The site in question, on a VapC45 PIN-like domain-containing protein from Hyphomicrobiales, poses a mixed chemical problem. A polar loop runs into a helix, placing positive and negative charges side by side, and a second helix adds a small nonpolar patch with more charges around it. A binder has to satisfy the polar groups it covers while fitting against the nonpolar ones.

Target sequence: MKLLFDNNVSPKVARAIGQLLDEGDVSVPLREKFSQSTRDVEWITALGSEGGWAVISGDLRITKNKGERLAWLSTDLVGFFMEPALARLSPREQTARLLLKLPDIETQISLISGPALFSLPIGNNSRLKQI

Starting antibody Fv: VH: QVQLQQSGAELVKPGASVKLSCKASGYNFTASITYWVKQRPGQGLEWIGEIIQKVGYANFNEKFKSKATLTVDKSSSTAYMQLSSLTSEDSAVYYCTRGSSFEYWGQGTLVTVSA VL: DIQMTQSPASLSVSVGETVTITCRASENIGIGLAWYQQKQGKSPQLLVYAASNLADGVPSRFSGSGSGTQYSLKINSLQSEDFGSYYCQHHDNDSSTFGGGTKLEIK

Here is the predicted structure of the unmutated complex.
């Protein structure tokens, strides 16, 4: 599993999650793979062309912006977008909740080839909802 | 090596349309964005808009939304800008650029609108 | 829309002097600012991206700085080939705006 965290998620969260993944899996902050000036549509397109990536995002704008959503839907990316209540938590609390959601995230990645966009709600027992 | 080759100078009459081309080489055209910039003689730079080449979706500066149409031909790695209903205000050099920080610029196409 | 206010509009300076050009954004743009050089009759060329990173091949006498709403381009020990026009630009996912430009003339 290759997991990329966008710039709206602290790199500390990405690194903490990465330490708890299985051997051979990776967790990468966006800023370690792409320049900070890289447009969303550019990294979406590049990541989709590489293949095998899933994305965790702290920002729902990609799901609503026409150009960005169209770019996403042209790839095979699977994305998990934090709802505002989750996105506003501290990095420590986000990490804890993401770890609890990780089995569901892994299941969705294994079952679907994308493109897909899911919401990540704050509730620990909430199901992932495709959006 | 990234290169952007633009079409040649245009002399056109008011009310006509013109289609400018920007042929790209040396990068993954489909995974990129082409930007368009206007510069009137002796004046500054003005962003016209951009096209997301993978999906053919264009974003525009509101000032140019009814003036410019952006398209791509992926098979020839060429981006196009059509300018419609030309007036003397449209006389300018038009550049295409590429890269998230506009790293690469075409040589520019001079458009002269003359009665 | 984000407005970019660039100053000065023009400068007349001698070779060897140090020049600073400034750009102010109407709202916080973070590191989302670039600088370009345009010599007479040529296409613009990127000098600085993400506020402070030099583009490939740009001499180290150029430097960019700033964050938030205030940005500067500094040219140390000006050379004769440095004259021309300079532009700042903000570019993000939704918009792009150039500053009005600075014409740099050698005295």
């Amino acid at each position: 599993m290759k997991l990329l965290f966008d710039n709206n998620v602290s790199p500390k969260v990405a690194r903490a999650i990465g330490q708890l993944l299985d051997e051979g899996d990776v967790s990468v902050p966006l800023r370690e793979k792409f320049s900070q000036s890289t447009r969303d549509v550019e990294w979406i397109t590049a990541l989709g062309s590489e293949g095998g990536w899933a994305v965790i995002s702290g920002d729902l704008r990609i799901t609503k912006n026409k150009g960005e959503r169209l770019a996403w839907l042209s790839t095979d990316l699977v994305g998990f977008f934090m709802e505002p209540a989750l996105a506003r938590l501290s990095p420590r609390e986000q990490t804890a909740r993401l770890l609890l959601k990780l089995p569901d995230i892994e299941t969705q990645i294994s079952l679907i080839s994308g493109p897909a966009l899911f919401s990540l709600p704050i509730g620990n027992n909430s199901r992932l909802k495709q959006i | 090596q990234v290169q952007l080759q633009q079409s040649g100078a245009e002399l056109v009459k008011p009310g006509a349309s013109v289609k400018l081309s920007c042929k790209a080489s040396g990068y993954n055209f489909t995974a990129s964005i082409t930007y368009w910039v206007k510069q009137r003689p002796g004046q500054g730079l003005e962003w016209i808009g951009e096209i997301i080449q993978k999906v053919g979706y264009a974003n525009f500066n509101e000032k140019f939304k009814s003036k410019a149409t952006l398209t791509v031909d992926k098979s020839s790695s060429t981006a196009y800008m059509q300018l419609s209903s030309l007036t003397s205000e449209d006389s300018a050099v038009y550049y295409c650029t590429r890269g998230s920080s506009f790293e690469y610029w075409g040589q520019g196409t001079l458009v002269t609108v003359s009665a | 829309d984000i407005q970019m206010t660039q100053s000065p509009a023009s400068l007349s300076v001698s070779v060897g002097e140090t020049v600073t050009i400034t750009c102010r954004a109407s709202e916080n743009i973070g590191i989302g600012l670039a600088w370009y050089q345009q010599k007479q009759g040529k296409s613009p060329q990127l000098l600085v991206y993400a506020a402070s990173n030099l583009a490939d091949g740009v001499p180290s006498r150029f430097s960019g700085s700033g964050s938030g709403t205030q940005y500067s381009l500094k040219i140390n020990s000006l050379q004769s080939e440095d004259f021309g026009s300079y532009y700042c630009q903000h570019h993000d996912n939704d918009s792009s705006t150039f500053g009005g430009g600075t014409k740099l003339e050698i005295k």

HC and LC mark residues of the antibody's heavy and light chains, numbered sequentially along each chain rather than by an antibody scheme. Every structure and effect described here comes from computer prediction, with nothing measured. Each variant is built on and compared with the incumbent, the best design so far.

## Variant 1: HC position 54

Q: HC K54, in CDR-H2, rests against target S74. What happens with K to R at position 54?

A: The variant is predicted to bind far better and becomes the incumbent. HC R54 lies against target T45, S74 and T75, and hydrogen bonds to S49 and to both the side chain and backbone of S74. Arginine's broad, flat tip offers several donors, which probably suits this cluster of oxygens better than lysine's single amine. Elsewhere, HC Y35 gains a hydrogen bond to target E42, and HC S100 settles against target R39 and bonds to its backbone, while LC N93 loses a hydrogen bond to R39.

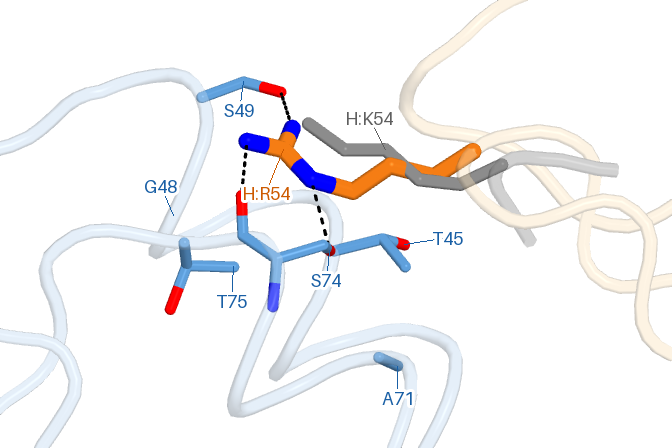
K to R at HC position 54 near target T45, S49, S74 and T75, with the old side chain gray, the new one orange and target residues blue. In every panel, a dashed line is a polar contact in that particular model; a bond that most other predictions lack is treated as absent in the text.

## Variant 2: HC position 52

Q: HC I52, in CDR-H2, touches target V41 and G67. How does I to L at position 52 fare?

A: This is a far poorer predicted binder, and the complex cannot be modelled reliably. The two side chains have the same size but branch at different carbons, so shape probably matters where this residue meets both target helices.

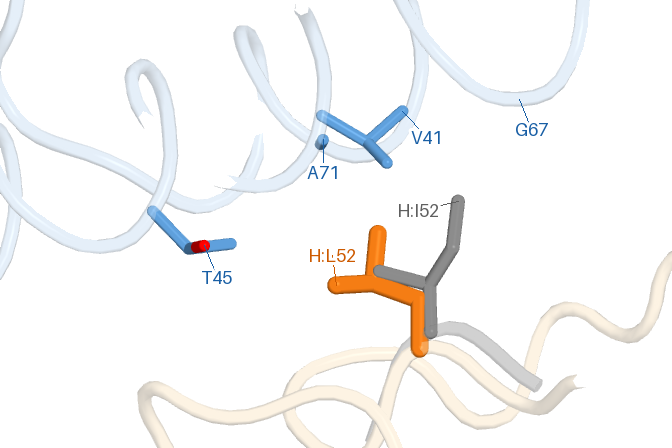
I to L at HC position 52, with target V41, T45, G67 and A71.

## Variant 3: HC positions 33 and 100

Q: HC I33, in CDR-H1, contacts target V41 and E42. HC S100, in CDR-H3, sits against target T38 and R39 and bonds to the R39 backbone. What comes of I to V at position 33 together with S to D at position 100?

A: The predicted effect is strongly negative, with no dependable binding arrangement. Aspartate might bring an unwelcome charge near target E42, or valine might leave a gap. This variant alone cannot separate the two.

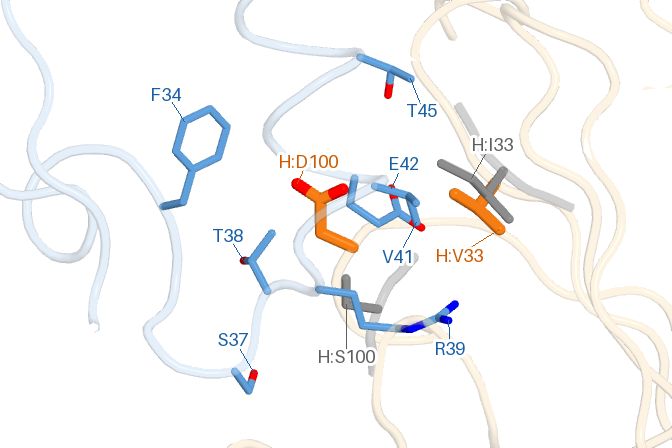
I to V at HC position 33 and S to D at HC position 100, laid onto the earlier design's pose beside target T38, R39, V41 and E42.

## Variant 4: HC position 100

Q: What about S to R at position 100 alone, replacing the HC serine that lies against target T38 and R39?

A: The design is predicted to bind far worse, and its placement on the target is uncertain. Arginine is much larger than serine and would bring positive charge close to target R39. The spot seems to favor something small and neutral.

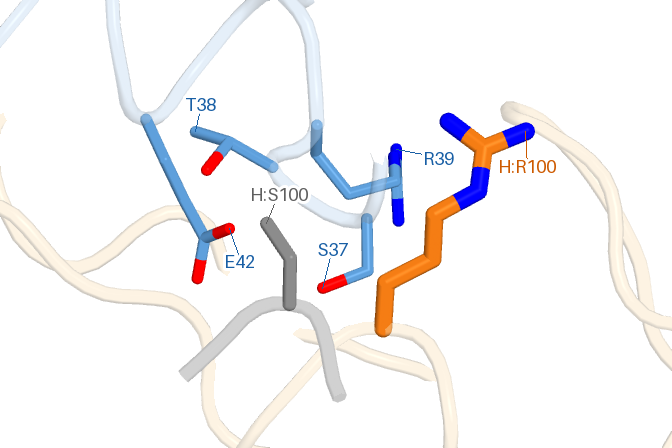
S to R at HC position 100, with target S37, T38, R39 and E42.

## Variant 5: HC position 101

Q: HC S101, also in CDR-H3, hydrogen bonds to target S37. What does S to R at position 101 do?

A: A far poorer predicted binder results, with no trustworthy model of its contacts. A bond between two serines works at close range, and a long, charged side chain probably cannot take its place.

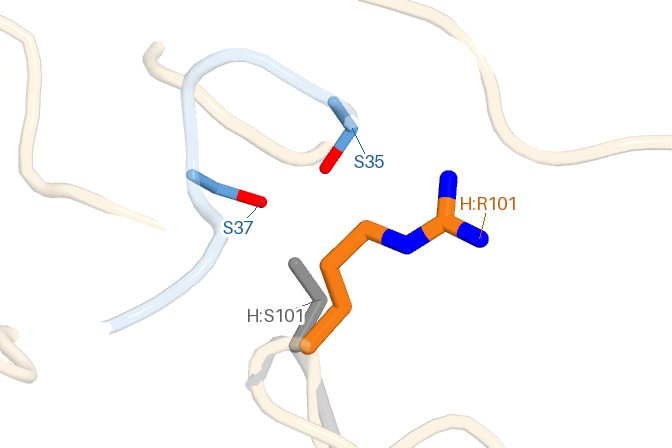
S to R at HC position 101, with target S35 and S37.

## Variant 6: HC position 101

Q: How does S to K at position 101 fare in place of the same HC serine and its bond to target S37?

A: It too is predicted to bind far worse. HC K101 only grazes target S35 and S37, the serine's hydrogen bond is gone, and HC S100 loses its bond to the target R39 backbone. With arginine, this suggests that long, positive side chains unsettle the fit of CDR-H3.

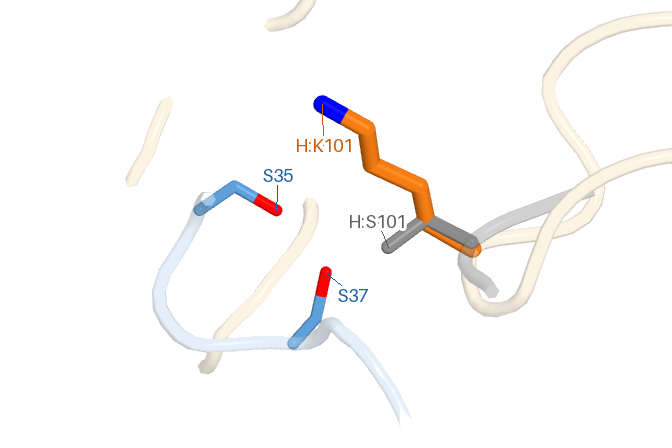
S to K at HC position 101, with target S35 and S37.

## Variant 7: HC position 33

Q: What is the effect of I to V at position 33 by itself, where the HC isoleucine meets target V41 and E42?

A: The predicted effect is positive, and this variant becomes the incumbent. HC V33 keeps both contacts, so they do not explain the gain, though one carbon fewer may ease a tight fit. The result points to HC D100 as the likely problem in variant 3.

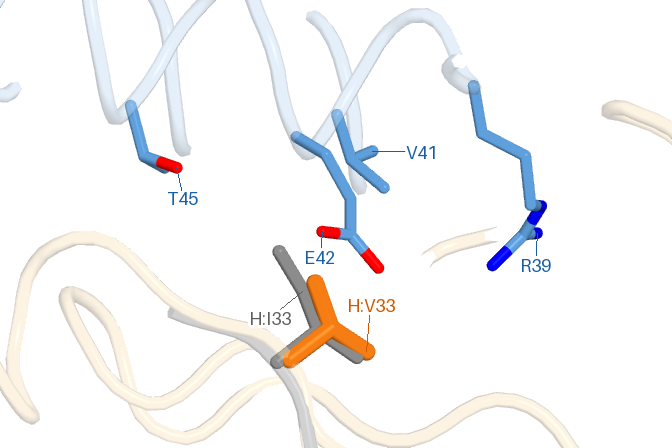
I to V at HC position 33, with target R39, V41, E42 and T45.

## Variant 8: HC position 31

Q: HC A31, in CDR-H1, hydrogen bonds through its backbone to target T45. What follows from A to L at position 31?

A: The variant is predicted to bind worse. HC L31 keeps the backbone bond and adds contact with target T45 and S49, and HC S100 gains a bond to target E42. However, HC R54 loses its bond to target S49 and its contact with T75, HC V33 parts from target V41, and LC D94 comes near the like charge of target E68. The added bulk seems to cost more among its neighbors than it gains locally.

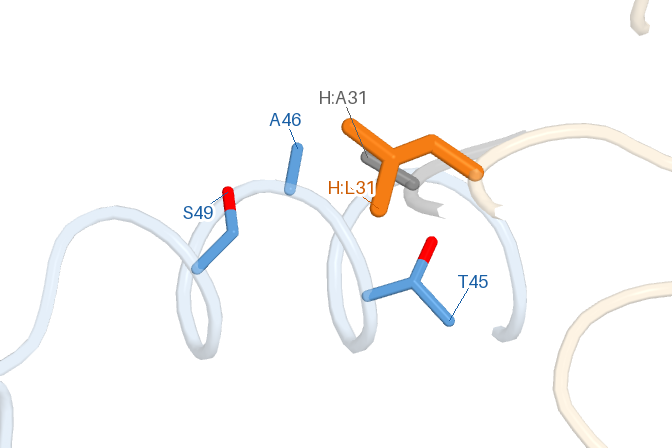
A to L at HC position 31, with target T45, A46 and S49.

## Variant 9: HC position 50

Q: HC E50, in CDR-H2, forms a salt bridge with target R39. What happens with E to N at position 50?

A: The predicted effect is large and negative, and no convincing complex emerges. Asparagine is shorter and neutral, so it probably leaves the charge of target R39 poorly compensated within the interface.

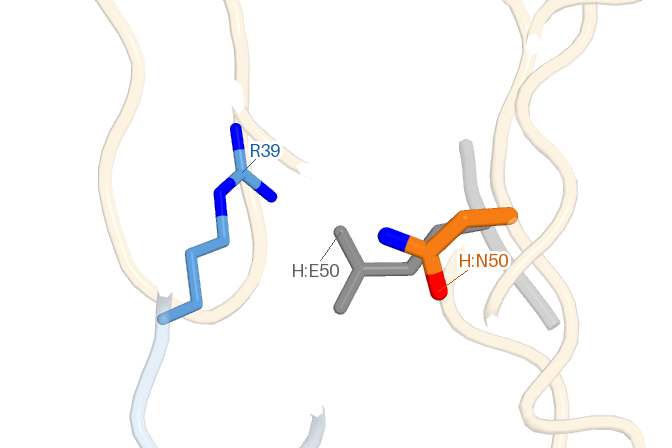
E to N at HC position 50, with target R39.

## Variant 10: HC positions 30 and 32

Q: HC T30 and HC S32, in CDR-H1, each just brush target T45. How do T to R at position 30 and S to R at position 32 fare together?

A: The pair makes a far poorer predicted binder whose position on the target is unclear. Two large, positive side chains may crowd the interface or distort the loop, but neither can be singled out.

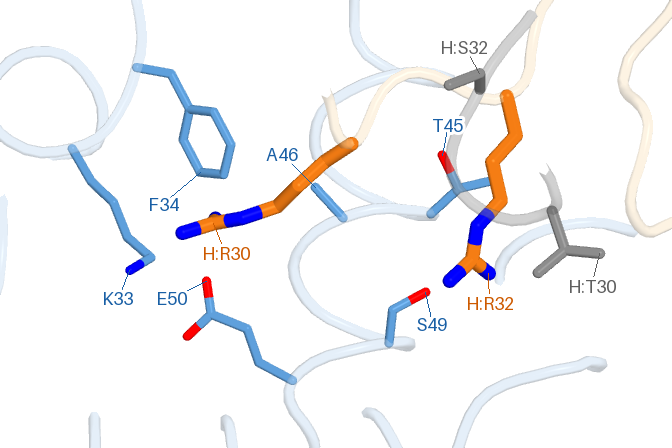
T to R at HC position 30 and S to R at HC position 32, laid onto the earlier design's pose near target T45, A46, S49 and E50.

## Variant 11: LC position 94

Q: LC D94, in CDR-L3, forms a salt bridge with target R61. What does D to S at position 94 do?

A: Predicted binding is about the same, and the incumbent stays. LC S94 gives up the bridge and makes only glancing contact with target R39. The bridge apparently adds little on balance, perhaps because water competes for it or because target E68 lies nearby.

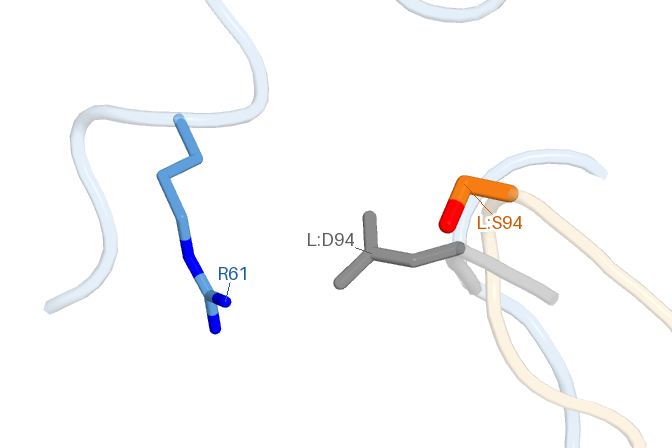
D to S at LC position 94, with target R61.

## Variant 12: LC positions 32 and 94

Q: LC G32, in CDR-L1, has no lasting target contact, while LC D94 pairs with target R61. What comes of G to Y at position 32 with D to Y at position 94?

A: This is a better predicted binder, and both edits pass into the new incumbent. LC Y32 rests against target S37, and LC Y94 both lies along target R61 and hydrogen bonds to it. Tyrosine offers a broad ring and a hydroxyl, which plausibly suit these polar surfaces. How the gain divides between the edits is unknown.

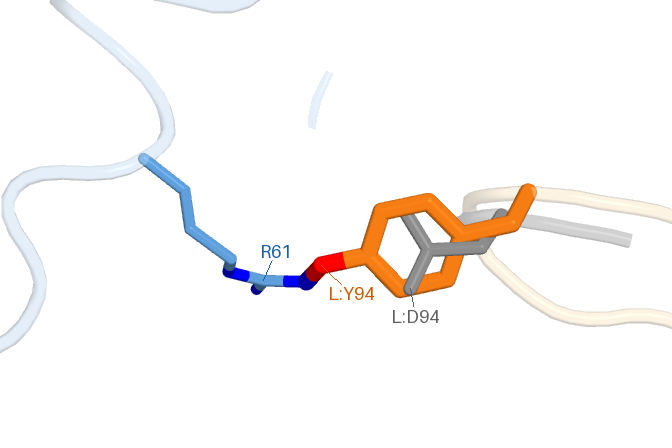
D to Y at LC position 94, with target R61.

## Variant 13: LC position 53

Q: LC N53, in CDR-L2, makes no regular contact with the target. What about N to K at position 53?

A: The predicted effect is roughly neutral, so the edit is not kept. LC K53 finds no stable partner either, and probably remains in solvent.

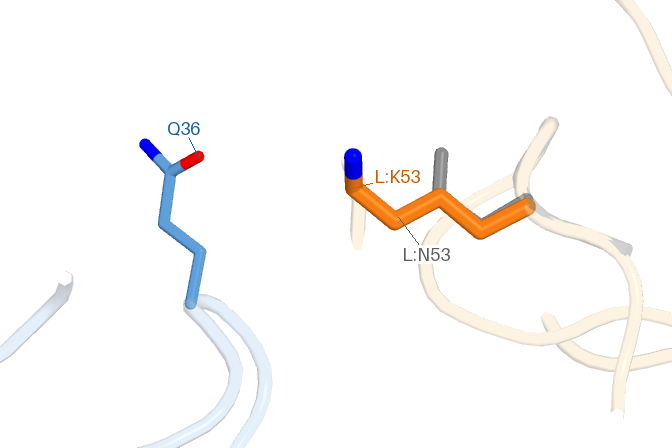
N to K at LC position 53, with target Q36.

## Variant 14: LC position 31

Q: LC I31, in CDR-L1, leans on target Q36. How does I to M at position 31 fare?

A: The variant is predicted to bind about as well as the incumbent, which remains in place. LC M31 only skims target Q36 and S37. LC Y49 gains contact with target S35, while LC Y94 no longer lies along target R61. These small shifts may cancel.

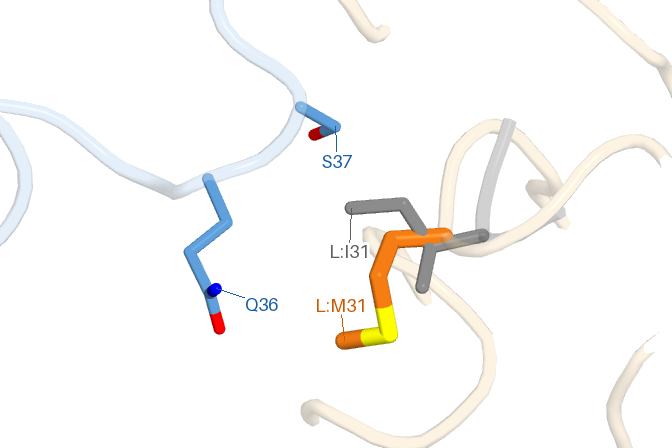
I to M at LC position 31, with target Q36 and S37.

## Variant 15: HC positions 35 and 100

Q: HC Y35, in CDR-H1, hydrogen bonds to target R39 and E42, and HC S100 contacts target T38 and R39. What happens with Y to R at position 35 and S to K at position 100?

A: The design is predicted to bind far worse and yields no reliable complex. Both edits put positive charge near target R39 and replace hydrogen-bonding partners. Either could be responsible, though the result fits the other substitutions at HC position 100.

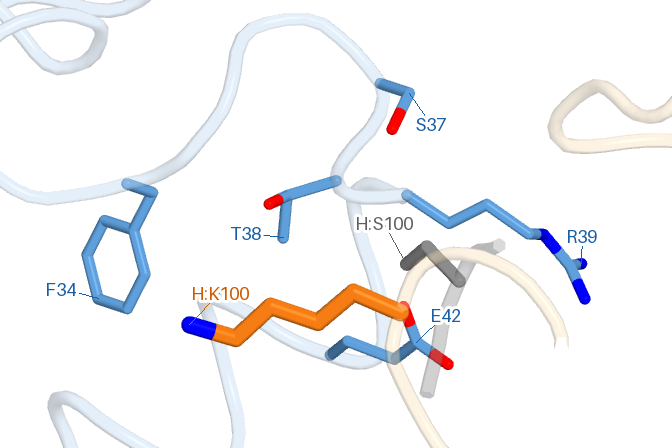
S to K at HC position 100, with target S37, T38, R39 and E42.

## What the target wants

The best design overall is variant 12, a far better predicted binder than the start, with a confidently modelled interface. It carries K to R at HC position 54, I to V at HC position 33, G to Y at LC position 32 and D to Y at LC position 94.

Final antibody Fv: VH: QVQLQQSGAELVKPGASVKLSCKASGYNFTASVTYWVKQRPGQGLEWIGEIIQRVGYANFNEKFKSKATLTVDKSSSTAYMQLSSLTSEDSAVYYCTRGSSFEYWGQGTLVTVSA VL: DIQMTQSPASLSVSVGETVTITCRASENIGIYLAWYQQKQGKSPQLLVYAASNLADGVPSRFSGSGSGTQYSLKINSLQSEDFGSYYCQHHDNYSSTFGGGTKLEIK

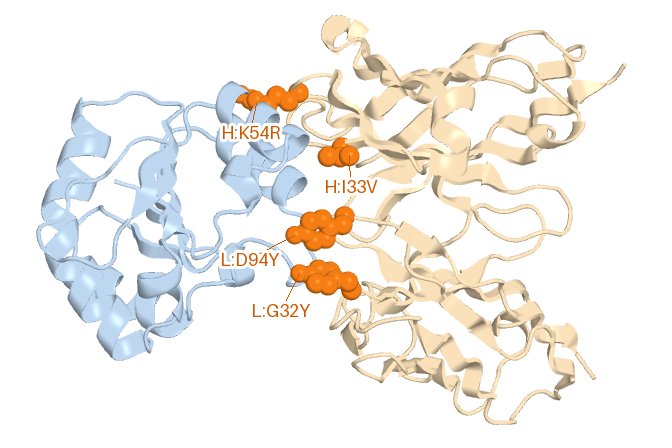
The whole final complex, with the target pale blue, the binder pale orange and side chains that differ from the start as orange spheres.

The predictions favor building around target R39. HC E50 supplies a counter-charge, HC Y35 a hydroxyl, and HC S100, LC H91, LC D92 and LC N93 complete the surroundings, though these three LC residues are never varied. Small serines at HC positions 100 and 101 suit the target loop from S37 to R39.

On the helices, the predictions favor arginine at HC position 54 for target S49 and S74, and the beta-branched HC V33 and HC I52 against target V41. HC V55 and HC Y57, also untested, cover target L70. The LC tyrosines at positions 32 and 94 are favored as a pair, while LC positions 31 and 53 tolerate the one alternative tried at each.

The predictions argue against removing the charge of HC E50, putting long or charged side chains at HC positions 100 and 101, and adding bulk around HC positions 30 to 32. Even a swap between isomers is disfavored at HC position 52.